The target is small ribosomal subunit protein uS7 from Gammaproteobacteria.

Target sequence: MPRRRVVAKREVLPDPKFHNIGLAKFINVIMKDGKKSVAEKITYGALDSVANSKGTDGLEAFQKAIENISPMVEVKSRRVGGATYQVPVEVRPERRIALAMRWLVEASRKRGEKSMGMRLAGEIADAFENKGTAVKKKEDTHRMAEANKAFSHFRF

Starting nanobody, numbered sequentially along the chain: EVQLQASGGGLVQPGGSLRLSCAASGIILRDWVVSWYRQAPGKQREVVATITRLGRTYYQDSVEGRFTISRDMAKNTVYLQMNSLKPEDTAVYFCNAQNWDYLFDYYWGQGTQVTVSS

The predicted pose of the binder on its target:
Amino acid sequence: MPRRRVVAKREVLPDPKFHNIGLAKFINVIMKDGKKSVAEKITYGALDSVANSKGTDGLEAFQKAIENISPMVEVKSRRVGGATYQVPVEVRPERRIALAMRWLVEASRKRGEKSMGMRLAGEIADAFENKGTAVKKKEDTHRMAEANKAFSHFRF
Amino acid sequence: EVQLQASGGGLVQPGGSLRLSCAASGIILRDWVVSWYRQAPGKQREVVATITRLGRTYYQDSVEGRFTISRDMAKNTVYLQMNSLKPEDTAVYFCNAQNWDYLFDYYWGQGTQVTVSS
Repeated sequence: MPRRRVVAKREVLPDPKFHNIGLAKFINVIMKDGKKSVAEKITYGALDSVANSKGTDGLEAFQKAIENISPMVEVKSRRVGGATYQVPVEVRPERRIALAMRWLVEASRKRGEKSMGMRLAGEIADAFENKGTAVKKKEDTHRMAEANKAFSHFRF
Repeated sequence: EVQLQASGGGLVQPGGSLRLSCAASGIILRDWVVSWYRQAPGKQREVVATITRLGRTYYQDSVEGRFTISRDMAKNTVYLQMNSLKPEDTAVYFCNAQNWDYLFDYYWGQGTQVTVSS
């Protein structure tokens, strides 16, 4: 009997503090082992820290940070005539946000601050100013796509 | 073009009632999560009430039991019924719409002033 994994298009419920769908999705991305309350505490603490340090609304800073991290293009490997090419493709809107959230979490975890909340706050603050490791990942992805633009006609 | 128009604010005595309306054009609110936010002078904007695409409702603790969010899909409008108003409810009220498939489809209406004078 196959392990049942329900992949349903269920309504993503707004987060309990800001009632924001994007933030709710992010909380799910940063969550480990189903510990949603821990992920919420980390996320809300980071937003409060960014709001205090930048003098702006924490949710708006988060949304700007995600926008700055979101890639517009990426490369995919394609076989054409027995050869493999890195082919630029446009990133679909849903994937742009998913990649941005993933890169934000990954970049945050690599930071040196003492807690995950402080690490996340630092990366959001950097990304808000179009800086930091997550934004650099976006920039590197775009650079790869530009370097391979000659192969655009091999898109899937 | 997406527009959200909030209306129904005004001056009311403590204990009074107001009904705010958020009428939408350019989108069909049935497919959107709609929230009311408020911002008092010198304070950060805070969420007050939310109605989801499936009609589930959420409220800030300080307004639960006094405020009711609802919608009329024929009029493409979301309402906030505010009863038992207190001076602490004085703020500019904004409506917000989000589509759960897209983070960047996130629109604000113009604010409507609610003043509860003691």

Every structure and binding effect described here is a computational prediction, not a measurement.

## Variant 1: T52->Y/R53->Y

If T52->Y/R53->Y is made in CDR2, the nanobody is predicted to bind the target less well. Its T52 hydrogen-bonds to and rests against target E11, while its R53 only grazes that glutamate. Two bulky rings may be a poor substitute for a small hydroxyl and a positive charge beside an acid. However, the mutant's placement is too uncertain to show new contacts, and neither mutation can be blamed alone. The starting sequence remains the working design.

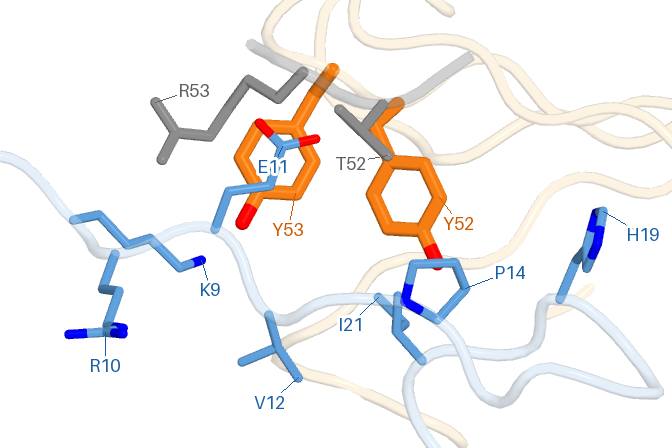
T52->Y/R53->Y near target E11, with old side chains in gray, new ones in orange and target residues in blue. Only one of the repeated predictions is pictured each time, with dashes for its possible hydrogen bonds; the description keeps to bonds found in a majority of the models.

## Variant 2: Y106->E

As a result of Y106->E in CDR3, predicted affinity drops. The tyrosine only brushes target N20, L59 and Q63, and the glutamate version has no reliable docked structure, so the contacts leave the loss unexplained. Y106 stays.

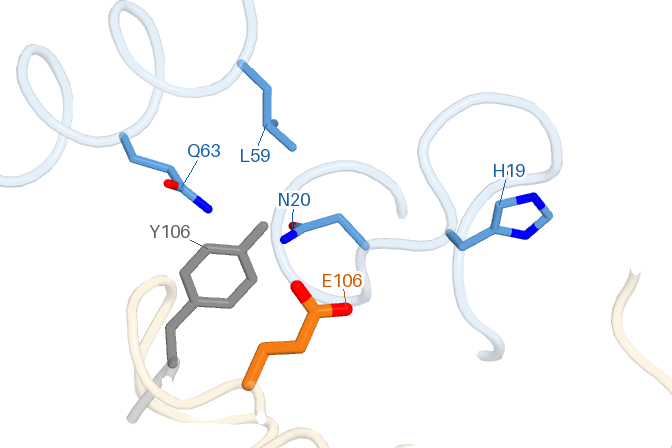
Y106->E with target N20, L59 and Q63.

## Variant 3: W100->Y

Next comes W100->Y in CDR3, which greatly helps predicted binding. The tryptophan lies against target R10, E11, V12 and I21, and its backbone hydrogen-bonds to target K25. Tyrosine keeps that bond, trades packing on R10 for packing on K25, and adds a hydrogen bond to the backbone of V12. Nearby, binder R53 forms a salt bridge with target E11.

An exposed loop backbone offers polar groups to pair with, and a smaller side chain that can reach one plausibly suits this spot better than tryptophan does. Y100 joins the working design.

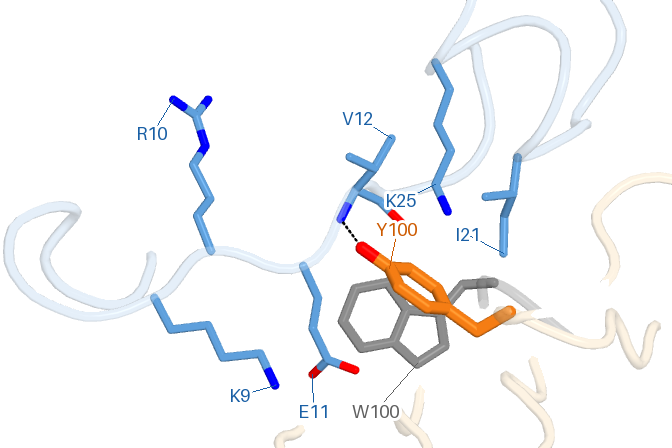
W100->Y among target R10, E11, V12, I21 and K25.

## Variant 4: Y58->M

Y58->M in CDR2 likely makes the nanobody a tighter binder than the working design. Tyrosine leans on target L13, whereas methionine settles against target P14 and H19, and the nanobody shifts on the target.

In the new position, binder Y37 hydrogen-bonds to the backbone of target F18, binder T50 hydrogen-bonds to target H19, and binder V47 packs against that histidine. The cost is the packing of binder Y37 on H19 and of binder Q98 on target I21. A flexible, nonpolar side chain may fit against the proline and histidine rings in a way that lets its neighbours engage. M58 is carried forward.

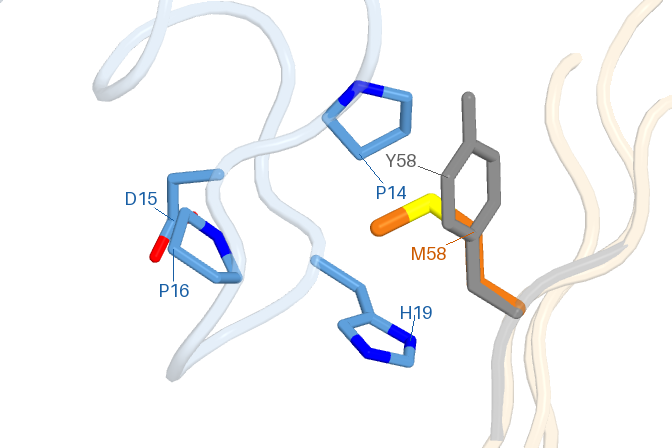
Y58->M beside target P14 and H19, with the old binder overlaid on the new pose.

## Variant 5: M58->Y/Y100->E

A quick look at M58->Y/Y100->E: it seems to hurt predicted binding badly. The restored tyrosine in CDR2 touches target P14 but misses H19. In CDR3, glutamate keeps the packing on target I21 and the backbone hydrogen bond to K25, but gives up the other contacts of Y100, including the bond to target V12. A new salt bridge from binder D101 to target K9 does not compensate. This variant alone cannot separate the two mutations, and both are dropped.

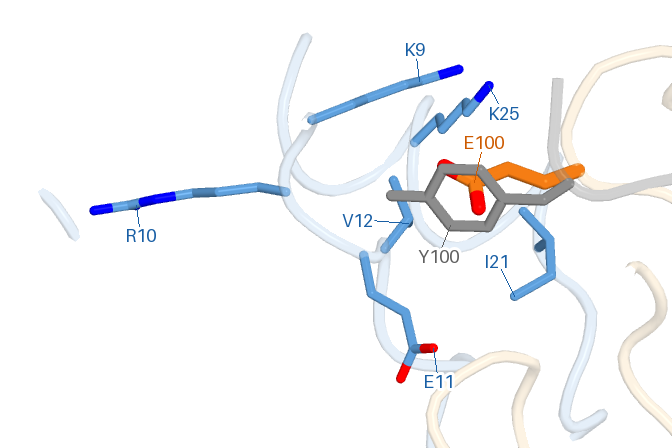
The Y100->E mutation of this pair, with target K9, E11, V12, I21 and K25.

## Variant 6: S35->I

If S35->I is made in CDR1, the nanobody is expected to bind about equally well. Serine sits at the edge of contact with target H19, and isoleucine only skims H19 and P14. Binder M58 picks up target L13, but binder Y37 loses its bond to target F18 and binder T50 lets go of H19. The added nonpolar bulk appears to rearrange contacts with no net benefit, so S35 is retained.

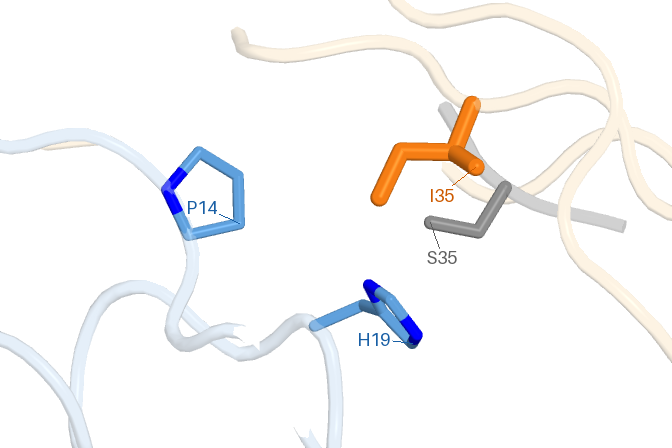
S35->I near target P14 and H19.

## Variant 7: Y100->E

With Y100->E alone, predicted affinity is essentially neither gained nor lost. Glutamate gives up packing on target E11, V12 and K25, but this time keeps both hydrogen bonds, to the V12 backbone and to K25. It still touches target I21, as binder Q98 and L103 now do too, while binder Y102 leaves target P93.

The ring therefore looks dispensable when the hydrogen bonds survive. The large loss in variant 5 probably came from tyrosine at binder position 58, alone or in combination with the glutamate. The working design keeps Y100.

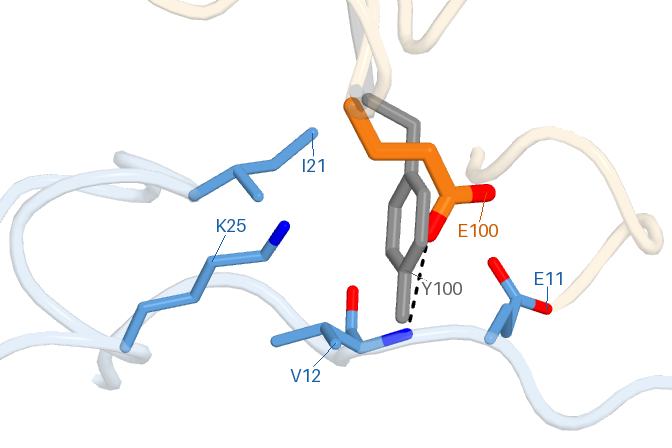
Y100->E with target E11, V12, I21 and K25.

## Variant 8: D101->W

Consider D101->W in CDR3, which leaves predicted binding about where it was. Aspartate makes only glancing contact with target K25, E94 and I97, and the much larger tryptophan does the same. A big hydrophobic ring offers little without a surface to bury itself against. D101 stays.

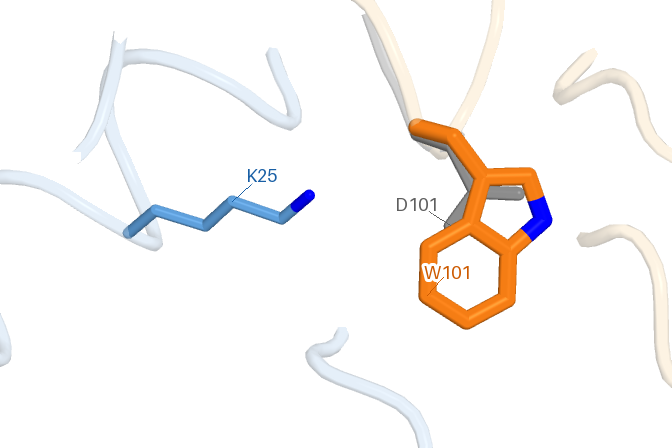
D101->W near target K25.

## Variant 9: M58->N

M58->N likely makes the nanobody a far looser binder. Methionine's packing on target P14 and H19 disappears, and asparagine finds no lasting contact to replace it. Binder Y37 also loses its hydrogen bond to target F18, although binder Q98 regains target I21.

Asparagine is probably too short and polar for this patch. Together with the tyrosine results, this suggests that the position rewards a side chain able to reach both P14 and H19. M58 is kept.

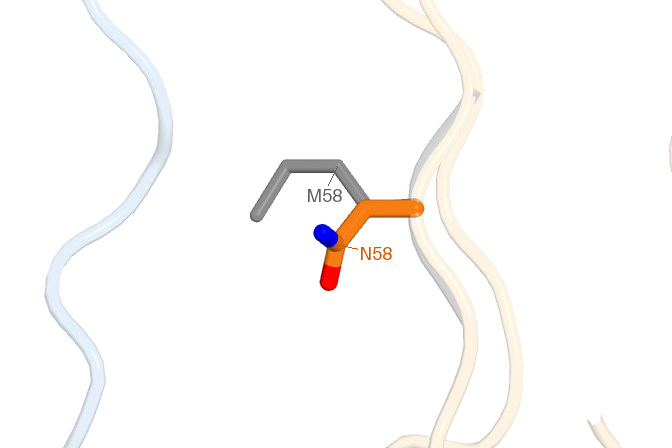
M58->N with the old binder overlaid on the new pose, and no target residue near enough to draw.

## Variant 10: D101->S

In brief, D101->S seems neutral for predicted binding. Serine stays on the fringe of target K25 and E94 and no longer grazes I97. Elsewhere, binder R53 gains packing on target E11 and binder L54 on target R10, while binder Y100 loses its packing on K25. The aspartate's charge appears to matter little, and the working design is unchanged.

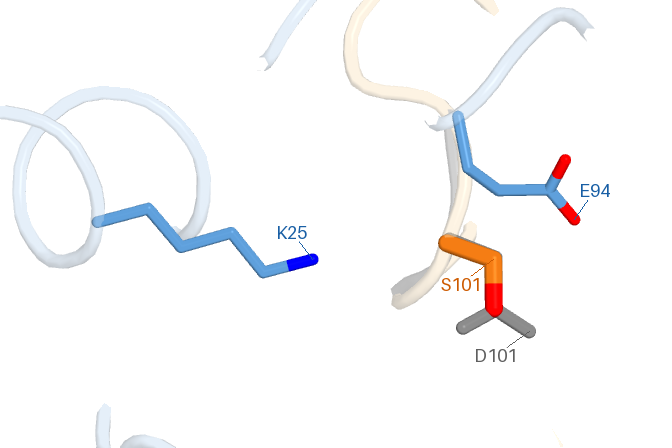
D101->S near target K25 and E94.

## Variant 11: D101->E

If D101->E is made, the nanobody is predicted to bind about as well as before. The longer acid merely brushes target K25, forming no salt bridge, and loses the faint contacts with target E94 and I97. Large, small and acidic replacements all give a similar result, as would be expected at the rim of an interface. D101 remains.

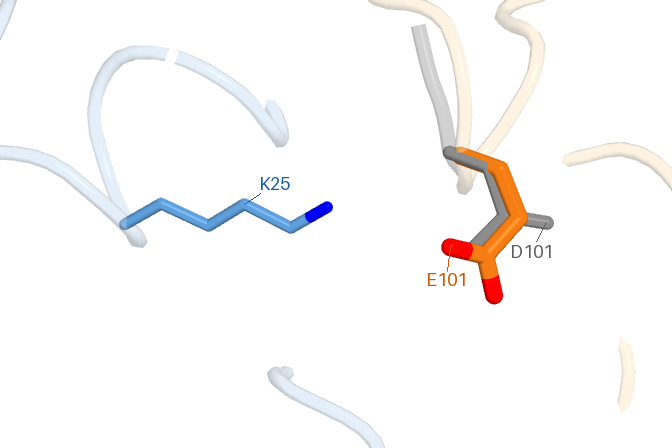
D101->E near target K25.

## Variant 12: Y100->H

After Y100->H, computed affinity is about the same. Histidine packs on target E11 and I21 but no longer on V12 or K25, and it preserves both hydrogen bonds. Binder R53 adds a bond to the backbone of target R10, and binder F104 reaches target S70.

Tyrosine, glutamate and histidine differ widely, yet with M58 in place each bonds to the target's V12 backbone, which tryptophan did not. That shared bond may matter more than the extent of packing. Y100 is retained.

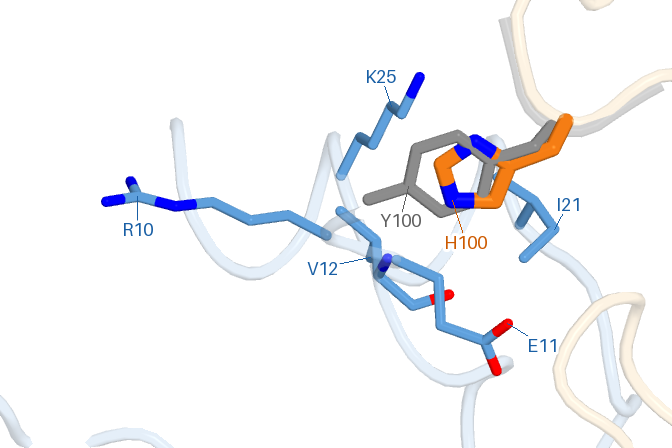
Y100->H among target R10, E11, V12, I21 and K25.

## Variant 13: Y102->L/L103->P

Now take Y102->L/L103->P in CDR3, which helps predicted binding. At binder position 102, tyrosine packs on target P93 and I97, and leucine on P93 and E94. At 103, leucine covers target G22 and I97, and proline covers I21 and G22. Binder Q98 gains packing on I21 but loses its bond to the target's H19 backbone, and binder F104 leaves target E67.

Compact nonpolar side chains may sit well on these helices, and proline may also stiffen the loop, though neither mutation is tested alone. Both enter the working design.

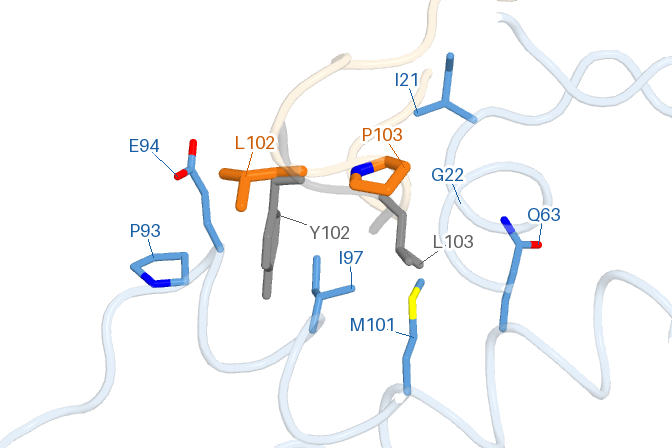
Y102->L/L103->P against target I21, G22, P93, E94 and I97.

## Variant 14: F104->L

F104->L in CDR3 likely tightens binding relative to the working design. Phenylalanine contacts target G22, F62, Q63 and I66. Leucine keeps Q63 and I66, drops the other two and adds E67. Binder Q98 recovers its hydrogen bond to the target's H19 backbone while giving up packing on I21.

Leucine touches less of the target, so the gain may reflect a better fit along the helix, which leaves the rest of the loop well seated. L104 is carried forward.

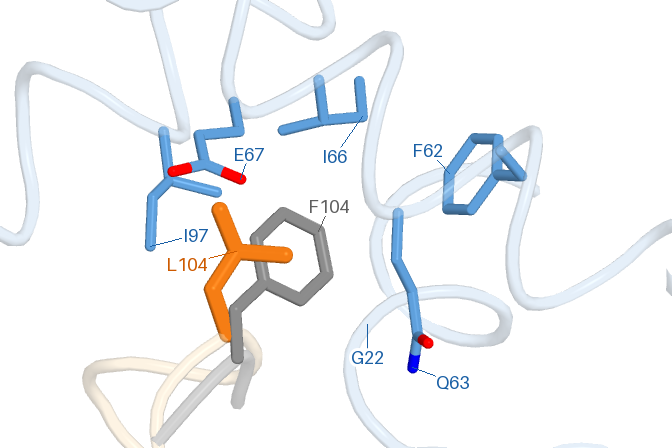
F104->L beside target F62, Q63, I66 and E67.

## Variant 15: L54->G

At a glance, L54->G in CDR2 seems to make little difference to predicted binding. Leucine rests on target K9 and E11, while glycine makes no consistent contact. Binder T52 also loses its hydrogen bond and packing with E11, though binder R53 gains packing there. These contacts may be too exposed to contribute much, or R53 may compensate. L54 stays.

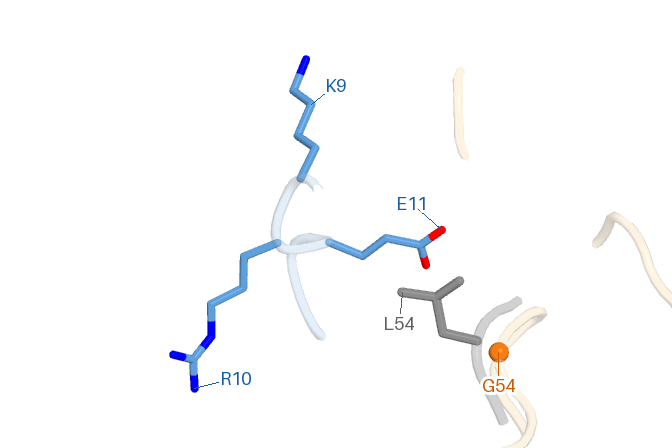
L54->G near target K9, R10 and E11.

## What this target wants from a binder

The best design carries Y58->M/W100->Y/Y102->L/L103->P/F104->L. It is predicted to bind far better than the starting nanobody, with a confidently modelled interface.

Final sequence: EVQLQASGGGLVQPGGSLRLSCAASGIILRDWVVSWYRQAPGKQREVVATITRLGRTMYQDSVEGRFTISRDMAKNTVYLQMNSLKPEDTAVYFCNAQNYDLPLDYYWGQGTQVTVSS

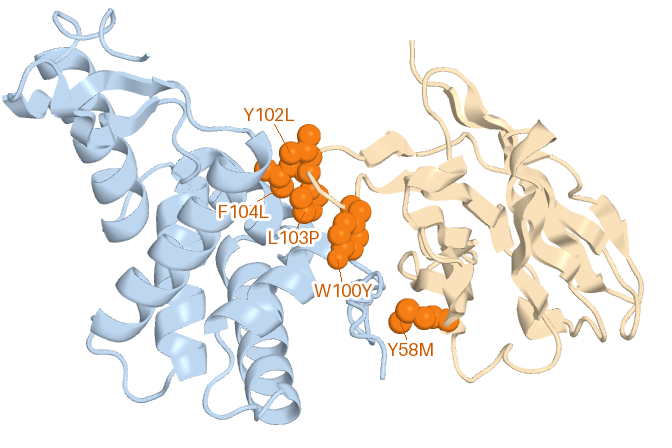
The final complex, with the target in pale blue, the binder in pale orange and the mutated side chains as orange spheres.

The predictions favor a binder that holds the target's loop from K9 to N20 while laying CDR3 across the neighbouring helices. On the loop, they favor a flexible, nonpolar methionine at binder position 58, packed against target P14 and H19. Binder Y37, T50 and Q98 supply hydrogen bonds around it, and binder T52 and R53 engage target E11. At binder position 100, they favor a side chain that hydrogen-bonds to the target's V12 backbone, with tyrosine, histidine and glutamate doing about equally well.

On the helices, they favor compact nonpolar residues: binder L102 and P103 as a pair over target I21, G22, P93, E94 and I97, and binder L104 against target Q63, I66 and E67. Binder positions 35, 54 and 101 tolerate the replacements tried but gain nothing from them.

The predictions argue against tryptophan at binder position 100, tyrosine or asparagine at 58, and phenylalanine at 104. With less structural certainty, they also disfavor paired tyrosines at 52 and 53, and glutamate at 106, where the final design's tyrosine hydrogen-bonds to target Q63.